The target was the gamma-butyrobetaine hydroxylase-like N-terminal domain-containing protein from Pseudomonadota.

Target sequence: MARPWPETLDFSSADKRLHVRFDDGQAFEIPFETLRVESPSAEVQGHGPGEKKMVTGKKNVGVRAAEPVGRYAVRILFDDGHDSGLFTWDYLYALGEAAR

Starting antibody Fv, with heavy (HC) and light (LC) chains each numbered sequentially: VH: EVQLVQSGAEVKKPGASVKVSCKASGYLSLYLYMHWVRQAPGQGLEWIGGIYPVNGKAIYRRKFQGRVTMTADTSTSTVYMELSSLRSEDTAVYYCARDYGPGFKYWGQGTLVTVSS VL: DVQVTQSPSSLSASVGDRVTITCRSSQSLQYSDGIYALSWYLHKPGKAPQLLIYDASNRASGVPDRFSGSGSGTDFTLTISSLQPEDFATYYCMQGLESPDTFGQGTKVEIK

Every structure and outcome described here was a computational prediction, and none came from a laboratory measurement.

## Variant 1: LC Ser61Met

LC Ser61, in CDR-L2, had no consistent contact with the target. Its replacement by methionine was predicted to be neutral, and the starting sequence remained the working design. Methionine found no partner either, probably because this position lay outside the interface.

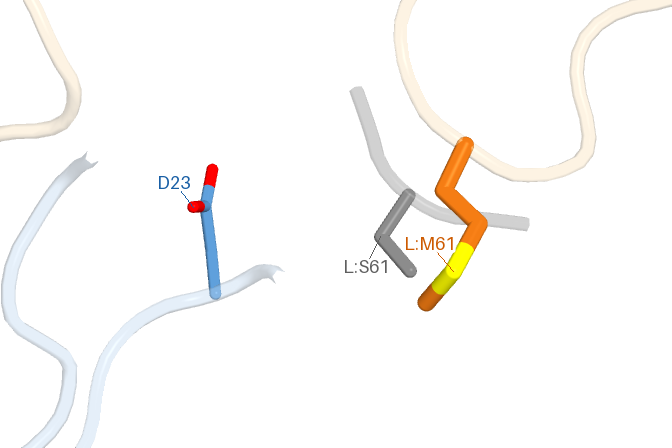
LC Ser61Met with target Asp23, showing the old side chain in gray, the new one in orange and the target in blue. Dashes in these pictures mark polar contacts in a single prediction; the text counts only contacts that most of the models share.

## Variant 2: HC Pro102Gln

HC Pro102, in CDR-H3, rested against target Tyr72. Glutamine here was predicted to be strongly deleterious and was not kept. The complex could not be modelled reliably, leaving no new contacts to interpret. A flexible polar side chain may have been a poor substitute for a nonpolar ring.

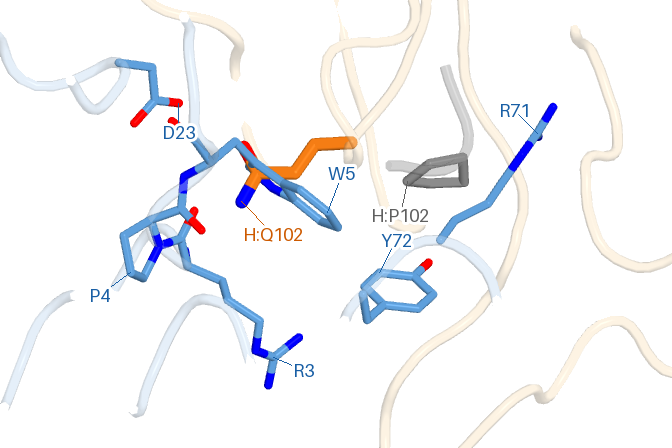
HC Pro102Gln laid onto the earlier design's pose, with target Trp5, Arg71 and Tyr72.

## Variant 3: HC Tyr52Val

In CDR-H2, HC Tyr52 hydrogen-bonded to the backbone of target Ala66 and lay against target Glu67 and Pro68. The replacement was predicted to be beneficial and entered the working design.

Valine retained only the Pro68 contact. Elsewhere, HC Tyr27 gained a hydrogen bond to the target Leu9 backbone and HC Arg98 a salt bridge with target Glu7, while LC Asp55 lost its bond to target Tyr72. The benefit may have come from a resettling of the wider interface.

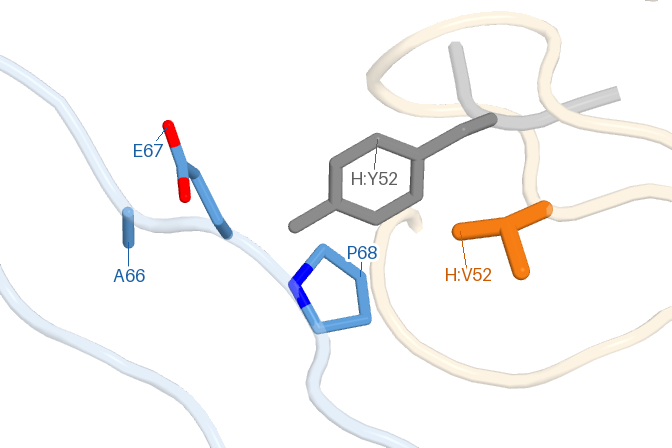
HC Tyr52Val with target Ala66, Glu67 and Pro68.

## Variant 4: LC Asp55Glu

LC Asp55, in CDR-L2, now only grazed target Arg3. Lengthening it to glutamate was predicted to be deleterious, so aspartate stayed. Glutamate kept the negative charge and formed a hydrogen bond to target Tyr72, so the contacts did not explain the decline.

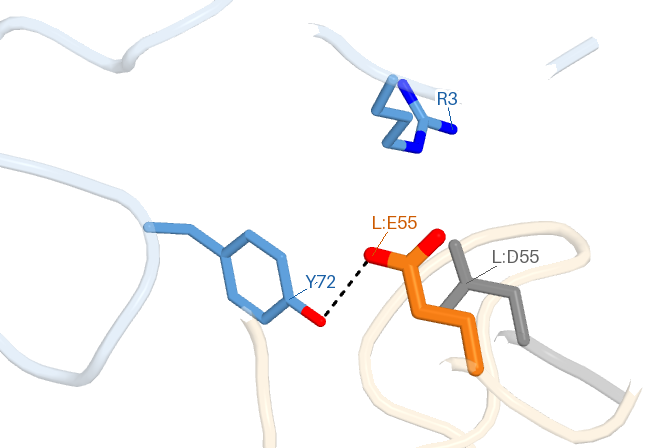
LC Asp55Glu with target Arg3 and Tyr72.

## Variant 5: HC Tyr100Lys + LC Asp101Leu

HC Tyr100, in CDR-H3, lay against target Trp5 and Asp23 and hydrogen-bonded to the latter. LC Asp101, in CDR-L3, formed a salt bridge with target Arg71. Together the replacements were predicted to be strongly deleterious, and both were dropped. No dependable binding geometry emerged. Removing a charge partner of Arg71 or putting a positive charge at HC 100 could each have been responsible.

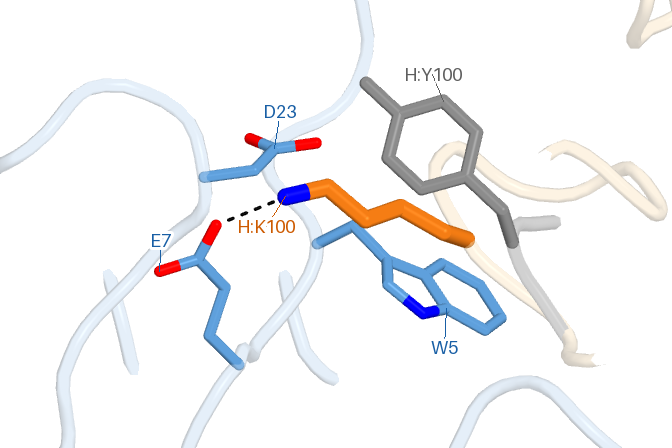
HC Tyr100Lys with target Trp5, Glu7 and Asp23.

## Variant 6: HC Ser29Asn + HC Gly101Tyr + HC Pro102Leu

All three old residues made only glancing contact: HC Ser29 in CDR-H1 with target Glu7, and HC Gly101 and Pro102 in CDR-H3 with target Arg71 and Tyr72, the glycine also brushing target Trp5. Predicted to be beneficial, this combination became the working design.

HC Asn29 hydrogen-bonded to the target Pro6 backbone. HC Tyr101 lay across target Arg3, Pro4, Trp5 and Asp23, bonding to Asp23 and to the backbones of Arg3 and Trp5. HC Leu102 and Tyr33 met target Arg71, and HC Tyr31 reached target Val74. Filling the space beside the target's N-terminal loop plausibly helped, although no single replacement could be credited.

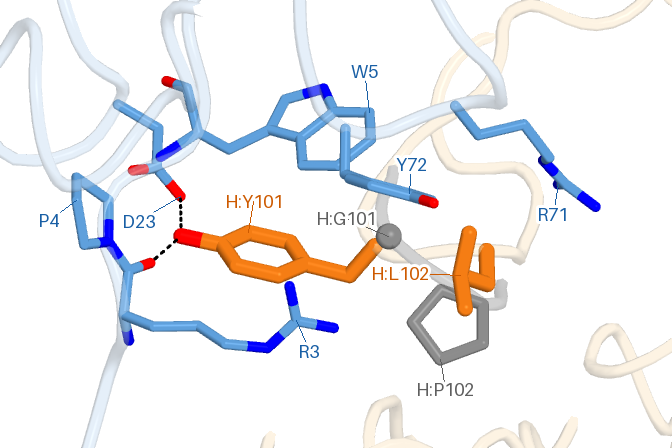
HC Gly101Tyr + HC Pro102Leu with target Arg3, Pro4, Trp5, Asp23 and Arg71.

## Variant 7: HC Tyr100Arg

HC Tyr100 still sat against target Trp5 and hydrogen-bonded to target Asp23. Arginine in its place was predicted to be strongly deleterious and was set aside.

Arginine touched the same residues and made a salt bridge with Asp23, but neighboring HC Tyr101 lost its packing on Asp23 and its bond to the Trp5 backbone. A long, positively charged side chain may have unsettled the loop, or cost more to strip of water than the salt bridge repaid.

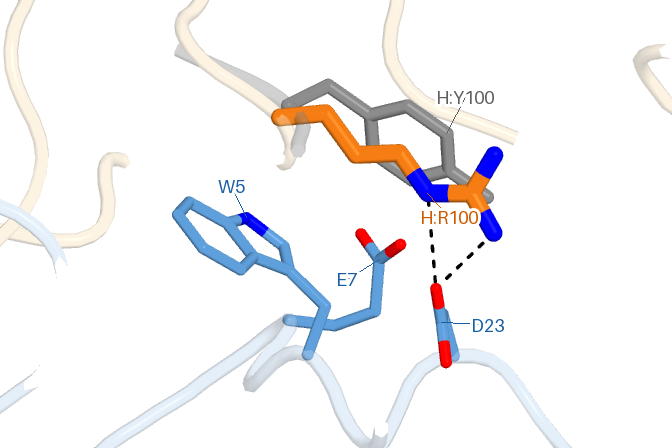
HC Tyr100Arg with target Trp5, Glu7 and Asp23.

## Variant 8: HC Asn55Tyr + HC Tyr101Gly + HC Leu102Pro

HC Asn55, in CDR-H2, touched target Pro68. HC Tyr101 engaged the target's N-terminal loop and Asp23, and HC Leu102 leaned on target Arg71. This set was predicted to be strongly deleterious, leaving the working design unchanged.

HC Tyr55 contacted target Ala66 and Glu67 and bonded to the Ala66 backbone. However, the restored glycine and proline scarcely reached the target, and HC Tyr31 lost target Val74. The CDR-H3 losses probably outweighed any gain in CDR-H2, though Tyr55 might itself have been unfavorable.

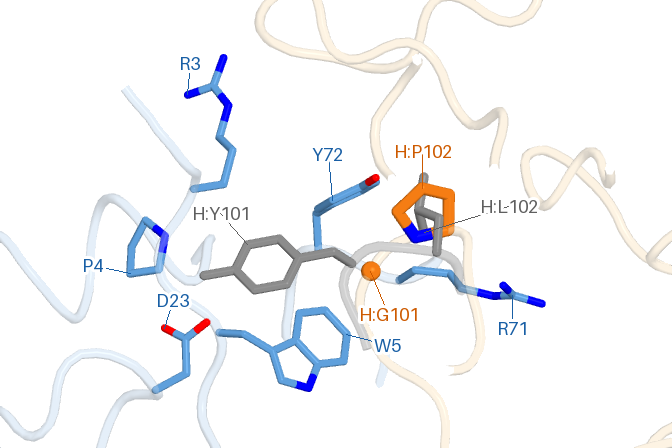
HC Tyr101Gly + HC Leu102Pro with target Arg3, Trp5, Asp23, Arg71 and Tyr72.

## Variant 9: HC Tyr31Asn

HC Tyr31, in CDR-H1, covered a hydrophobic patch formed by target Leu9, Phe11, Ala66 and Val74. This single replacement was predicted to be strongly deleterious and was rejected. Asparagine reached only Leu9, and HC Val54 lost contact with target Pro68. A short polar side chain apparently could not bury the patch as the aromatic ring had.

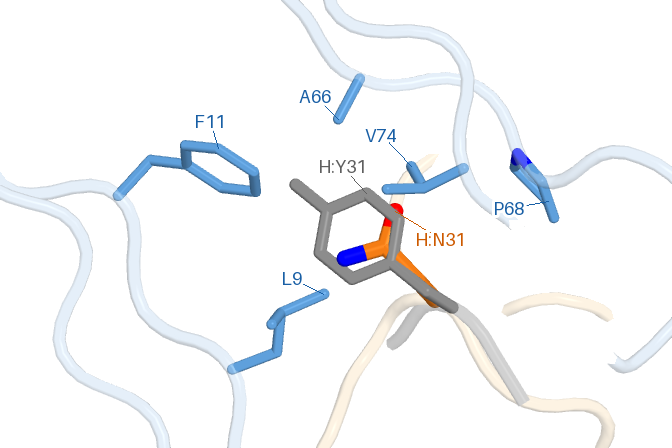
HC Tyr31Asn with target Leu9, Phe11, Ala66, Pro68 and Val74.

## Variant 10: HC Val54Thr + LC Ile35Phe + LC Asp55Ser

HC Val54, in CDR-H2, rested on target Pro68, and LC Ile35, in CDR-L1, on target Arg3. LC Asp55 by now had no persistent partner. The three replacements were predicted to be strongly deleterious as a group, and none was retained.

Threonine only skimmed Pro68, phenylalanine touched target Ala2 as well as Arg3, and serine stayed out of contact. HC Tyr101 also lost target Pro4. Weaker nonpolar packing on Pro68 was one possible cause, but it could not be separated from the LC changes.

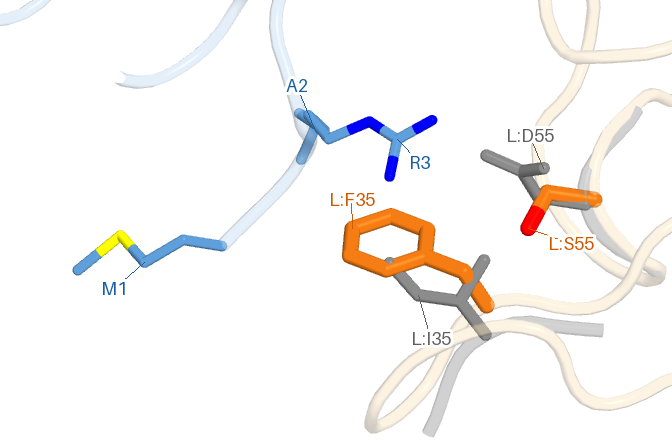
LC Ile35Phe + LC Asp55Ser with target Met1, Ala2 and Arg3.

## Variant 11: HC Tyr100Gly

This replacement removed the HC Tyr100 side chain, which contacted target Trp5 and Asp23. The predicted effect was neutral, and the working design kept its tyrosine.

Glycine hardly met Trp5, and HC Tyr101 lost its hydrogen bonds to the target backbone. In possible compensation, HC Tyr27 bonded to target Asp10, HC Asn29 bonded to the target Glu7 backbone, and HC Lys105 formed a salt bridge with Glu7. The ring thus seemed dispensable, suggesting that arginine had done harm mainly through what it introduced.

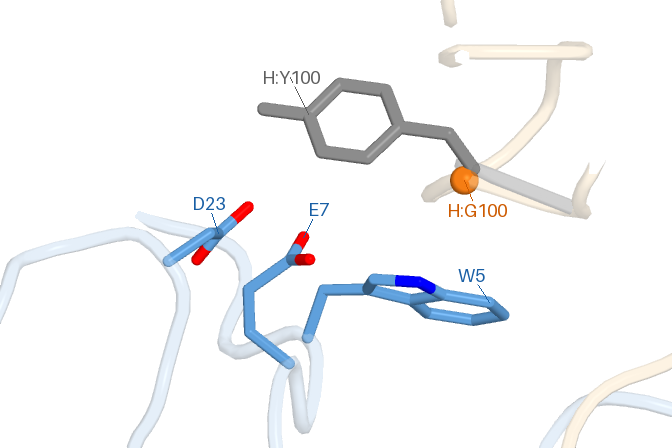
HC Tyr100Gly with target Trp5, Glu7 and Asp23.

## Variant 12: HC Asp99Ser + LC Tyr54Asn

HC Asp99, in CDR-H3, formed a salt bridge with target Arg71 and lay against target Trp5, to which its backbone hydrogen-bonded. LC Tyr54, in the framework, just brushed target Ala2. The pair was predicted to be strongly deleterious and went no further.

Serine preserved only the backbone bond, asparagine made no lasting contact, and HC Tyr101 lost target Pro4 and Asp23. The missing salt bridge was a likely contributor, although the LC replacement may have shared the blame.

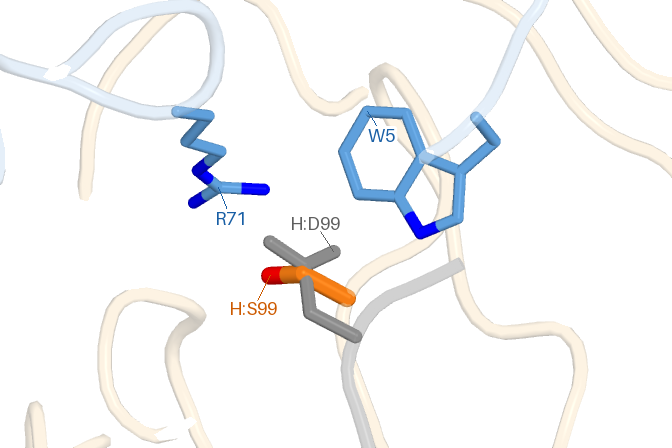
HC Asp99Ser with target Trp5 and Arg71.

## Variant 13: HC Val52Tyr

HC Val52 sat against target Pro68. Restoring the starting tyrosine was predicted to be beneficial, and it was carried forward.

Tyrosine also contacted Pro68, without recovering its earlier bond to target Ala66. HC Asn29 gained a bond to the target Glu7 backbone and HC Tyr106 packed against Glu7, while HC Leu32 lost target Trp89. Since the opposite replacement had helped in variant 3, the preference here probably depended on the surrounding loops, which had changed in between.

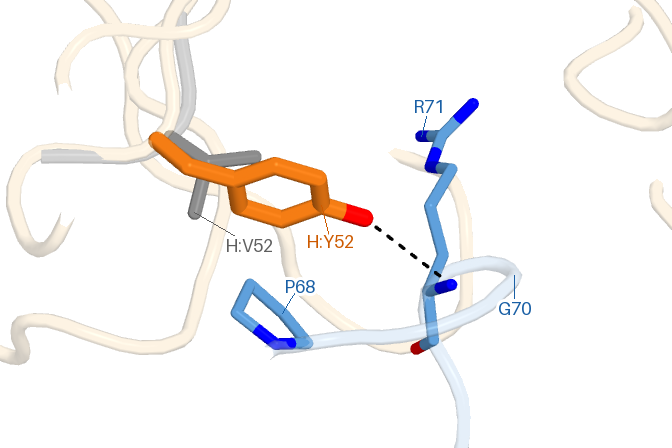
HC Val52Tyr with target Pro68, Gly70 and Arg71.

## Variant 14: HC Leu102Pro + LC Tyr31His

HC Leu102 touched target Arg71, and LC Tyr31, in CDR-L1, lay against target Tyr72. The two replacements were jointly predicted to be beneficial, and both joined the working design.

Histidine maintained the Tyr72 contact, whereas proline had no regular partner. HC Tyr101 gained packing on Arg71 while giving up target Arg3 and its bond to the target Trp5 backbone. Proline may have stiffened CDR-H3 in a useful shape, but the contacts did not clearly explain the gain, and neither replacement was tested alone.

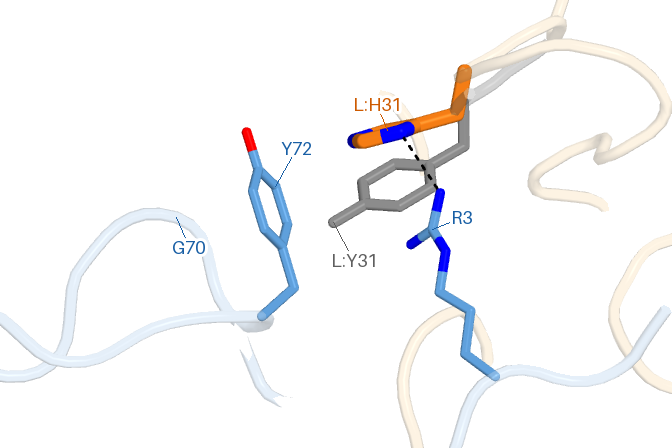
LC Tyr31His with target Arg3, Gly70 and Tyr72.

## Variant 15: HC Asp99Gln

HC Asp99 still engaged both target Trp5 and target Arg71. Exchanging it for glutamine was predicted to be deleterious, so aspartate remained. Glutamine stayed against Trp5 but lost the backbone hydrogen bond and the salt bridge, and HC Tyr101 came off Arg71. New hydrogen bonds elsewhere did not make up the difference, which suggested that a short acidic side chain suited this position.

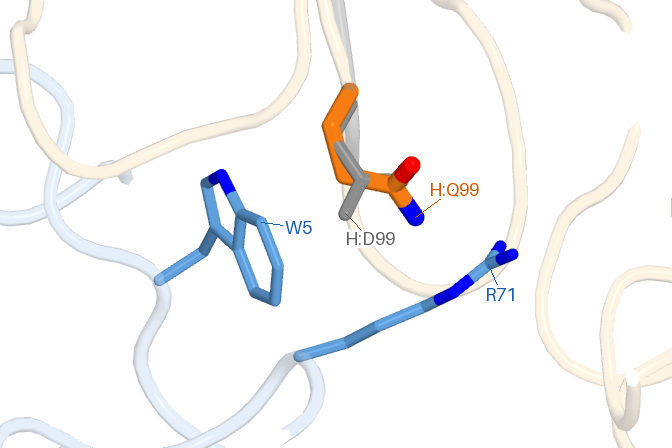
HC Asp99Gln with target Trp5 and Arg71.

## Variant 16: HC Tyr33Asp + HC His35Lys

In CDR-H1, HC Tyr33 pressed against target Arg71, which HC His35 touched only lightly. The double replacement was predicted to be strongly deleterious and was discarded. The antibody's placement was too uncertain to assign contacts. Loss of the aromatic ring, or repulsion between lysine and Arg71, may have disrupted the site around that arginine.

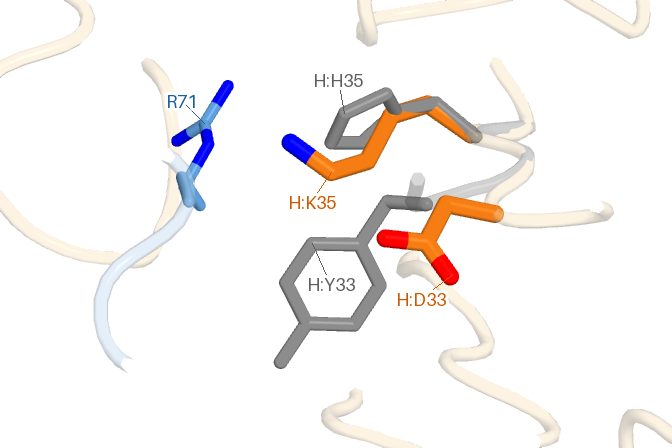
HC Tyr33Asp + HC His35Lys laid onto the earlier design's pose, with target Arg71.

## Variant 17: HC Tyr27Trp + HC Tyr52Ile

HC Tyr27, in CDR-H1, lay along target Thr8 and Asp10, hydrogen-bonding to Asp10 and the target Leu9 backbone. HC Tyr52 rested on target Pro68. Predicted to be strongly deleterious, the pair was not adopted.

Isoleucine still met Pro68, but tryptophan merely grazed Thr8. HC Asn29 lost its hydrogen bond, and HC Arg98 its salt bridge, to target Glu7. The bulkier ring, lacking a hydroxyl, probably fitted this strand poorly, though isoleucine could also have contributed.

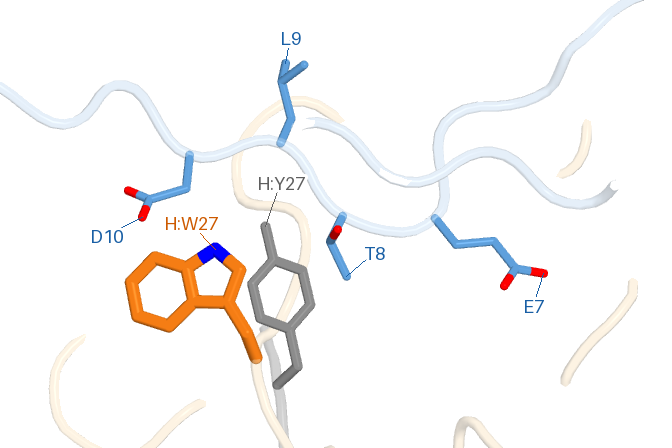
HC Tyr27Trp with target Glu7, Thr8, Leu9 and Asp10.

## Variant 18: HC Asn29Ser + HC Val54Ser

HC Asn29 hydrogen-bonded to the backbones of target Pro6 and Glu7, and HC Val54 contacted target Pro68. Serine at both positions was predicted to be strongly deleterious, and the working design stood.

HC Ser29 kept only the Glu7 bond, HC Ser54 left Pro68 for a faint contact with target Ala66, and HC Tyr27 lost target Asp10. A looser hold on the strand and reduced nonpolar cover of Pro68 may both have mattered.

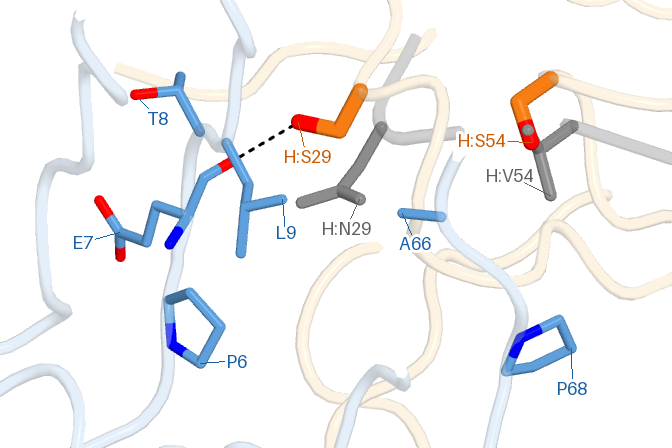
HC Asn29Ser + HC Val54Ser with target Pro6, Glu7, Ala66 and Pro68.

## The final design and what the predictions favored

Variant 14 was the best design overall and was predicted to be far better than the start, from which it differed by HC Ser29Asn + HC Gly101Tyr + LC Tyr31His. Its interface was modelled with confidence.

Final sequence: VH: EVQLVQSGAEVKKPGASVKVSCKASGYLNLYLYMHWVRQAPGQGLEWIGGIYPVNGKAIYRRKFQGRVTMTADTSTSTVYMELSSLRSEDTAVYYCARDYYPGFKYWGQGTLVTVSS VL: DVQVTQSPSSLSASVGDRVTITCRSSQSLQHSDGIYALSWYLHKPGKAPQLLIYDASNRASGVPDRFSGSGSGTDFTLTISSLQPEDFATYYCMQGLESPDTFGQGTKVEIK

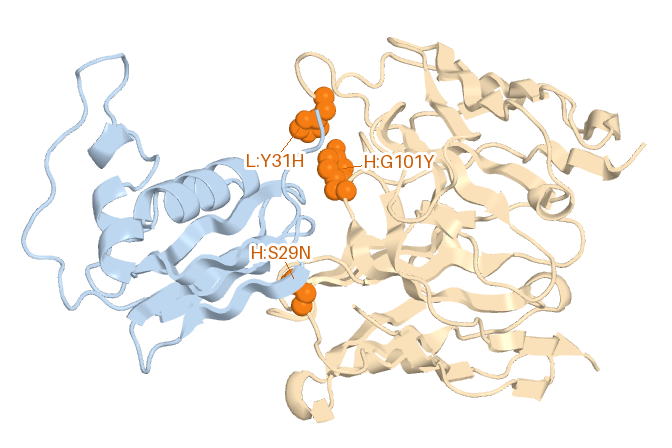
The whole final complex, with the target in pale blue, the binder in pale orange and side chains that differ from the start as orange spheres.

The predictions favored surrounding target Arg71 with acidic and aromatic side chains: HC Asp99 and LC Asp101 supplied salt bridges, and HC Tyr33 and Tyr101 supplied packing. HC Asp99 and Tyr101 also met target Trp5, while a ring at LC 31 covered target Tyr72. Among these positions, only HC 99 was tested alone.

Along target Pro6 to Asp10, the favored side chains were hydrogen-bonding ones, namely HC Tyr27, Asn29 and Tyr106, with HC Arg98 pairing with Glu7. The hydrophobic patch around target Leu9 and Phe11 called for a large ring at HC 31. Target Pro68 appeared to prefer nonpolar valine at HC 54, although the polar alternatives came only in combinations. At HC 52, the choice between tyrosine and valine depended on context.

The predictions argued against removing the acids around target Arg71 and against a small polar residue at HC 31, glutamine at HC 102 or glutamate at LC 55. They also disfavored positive charge at HC 100, where glycine was tolerated but arginine was not, even with a salt bridge to target Asp23.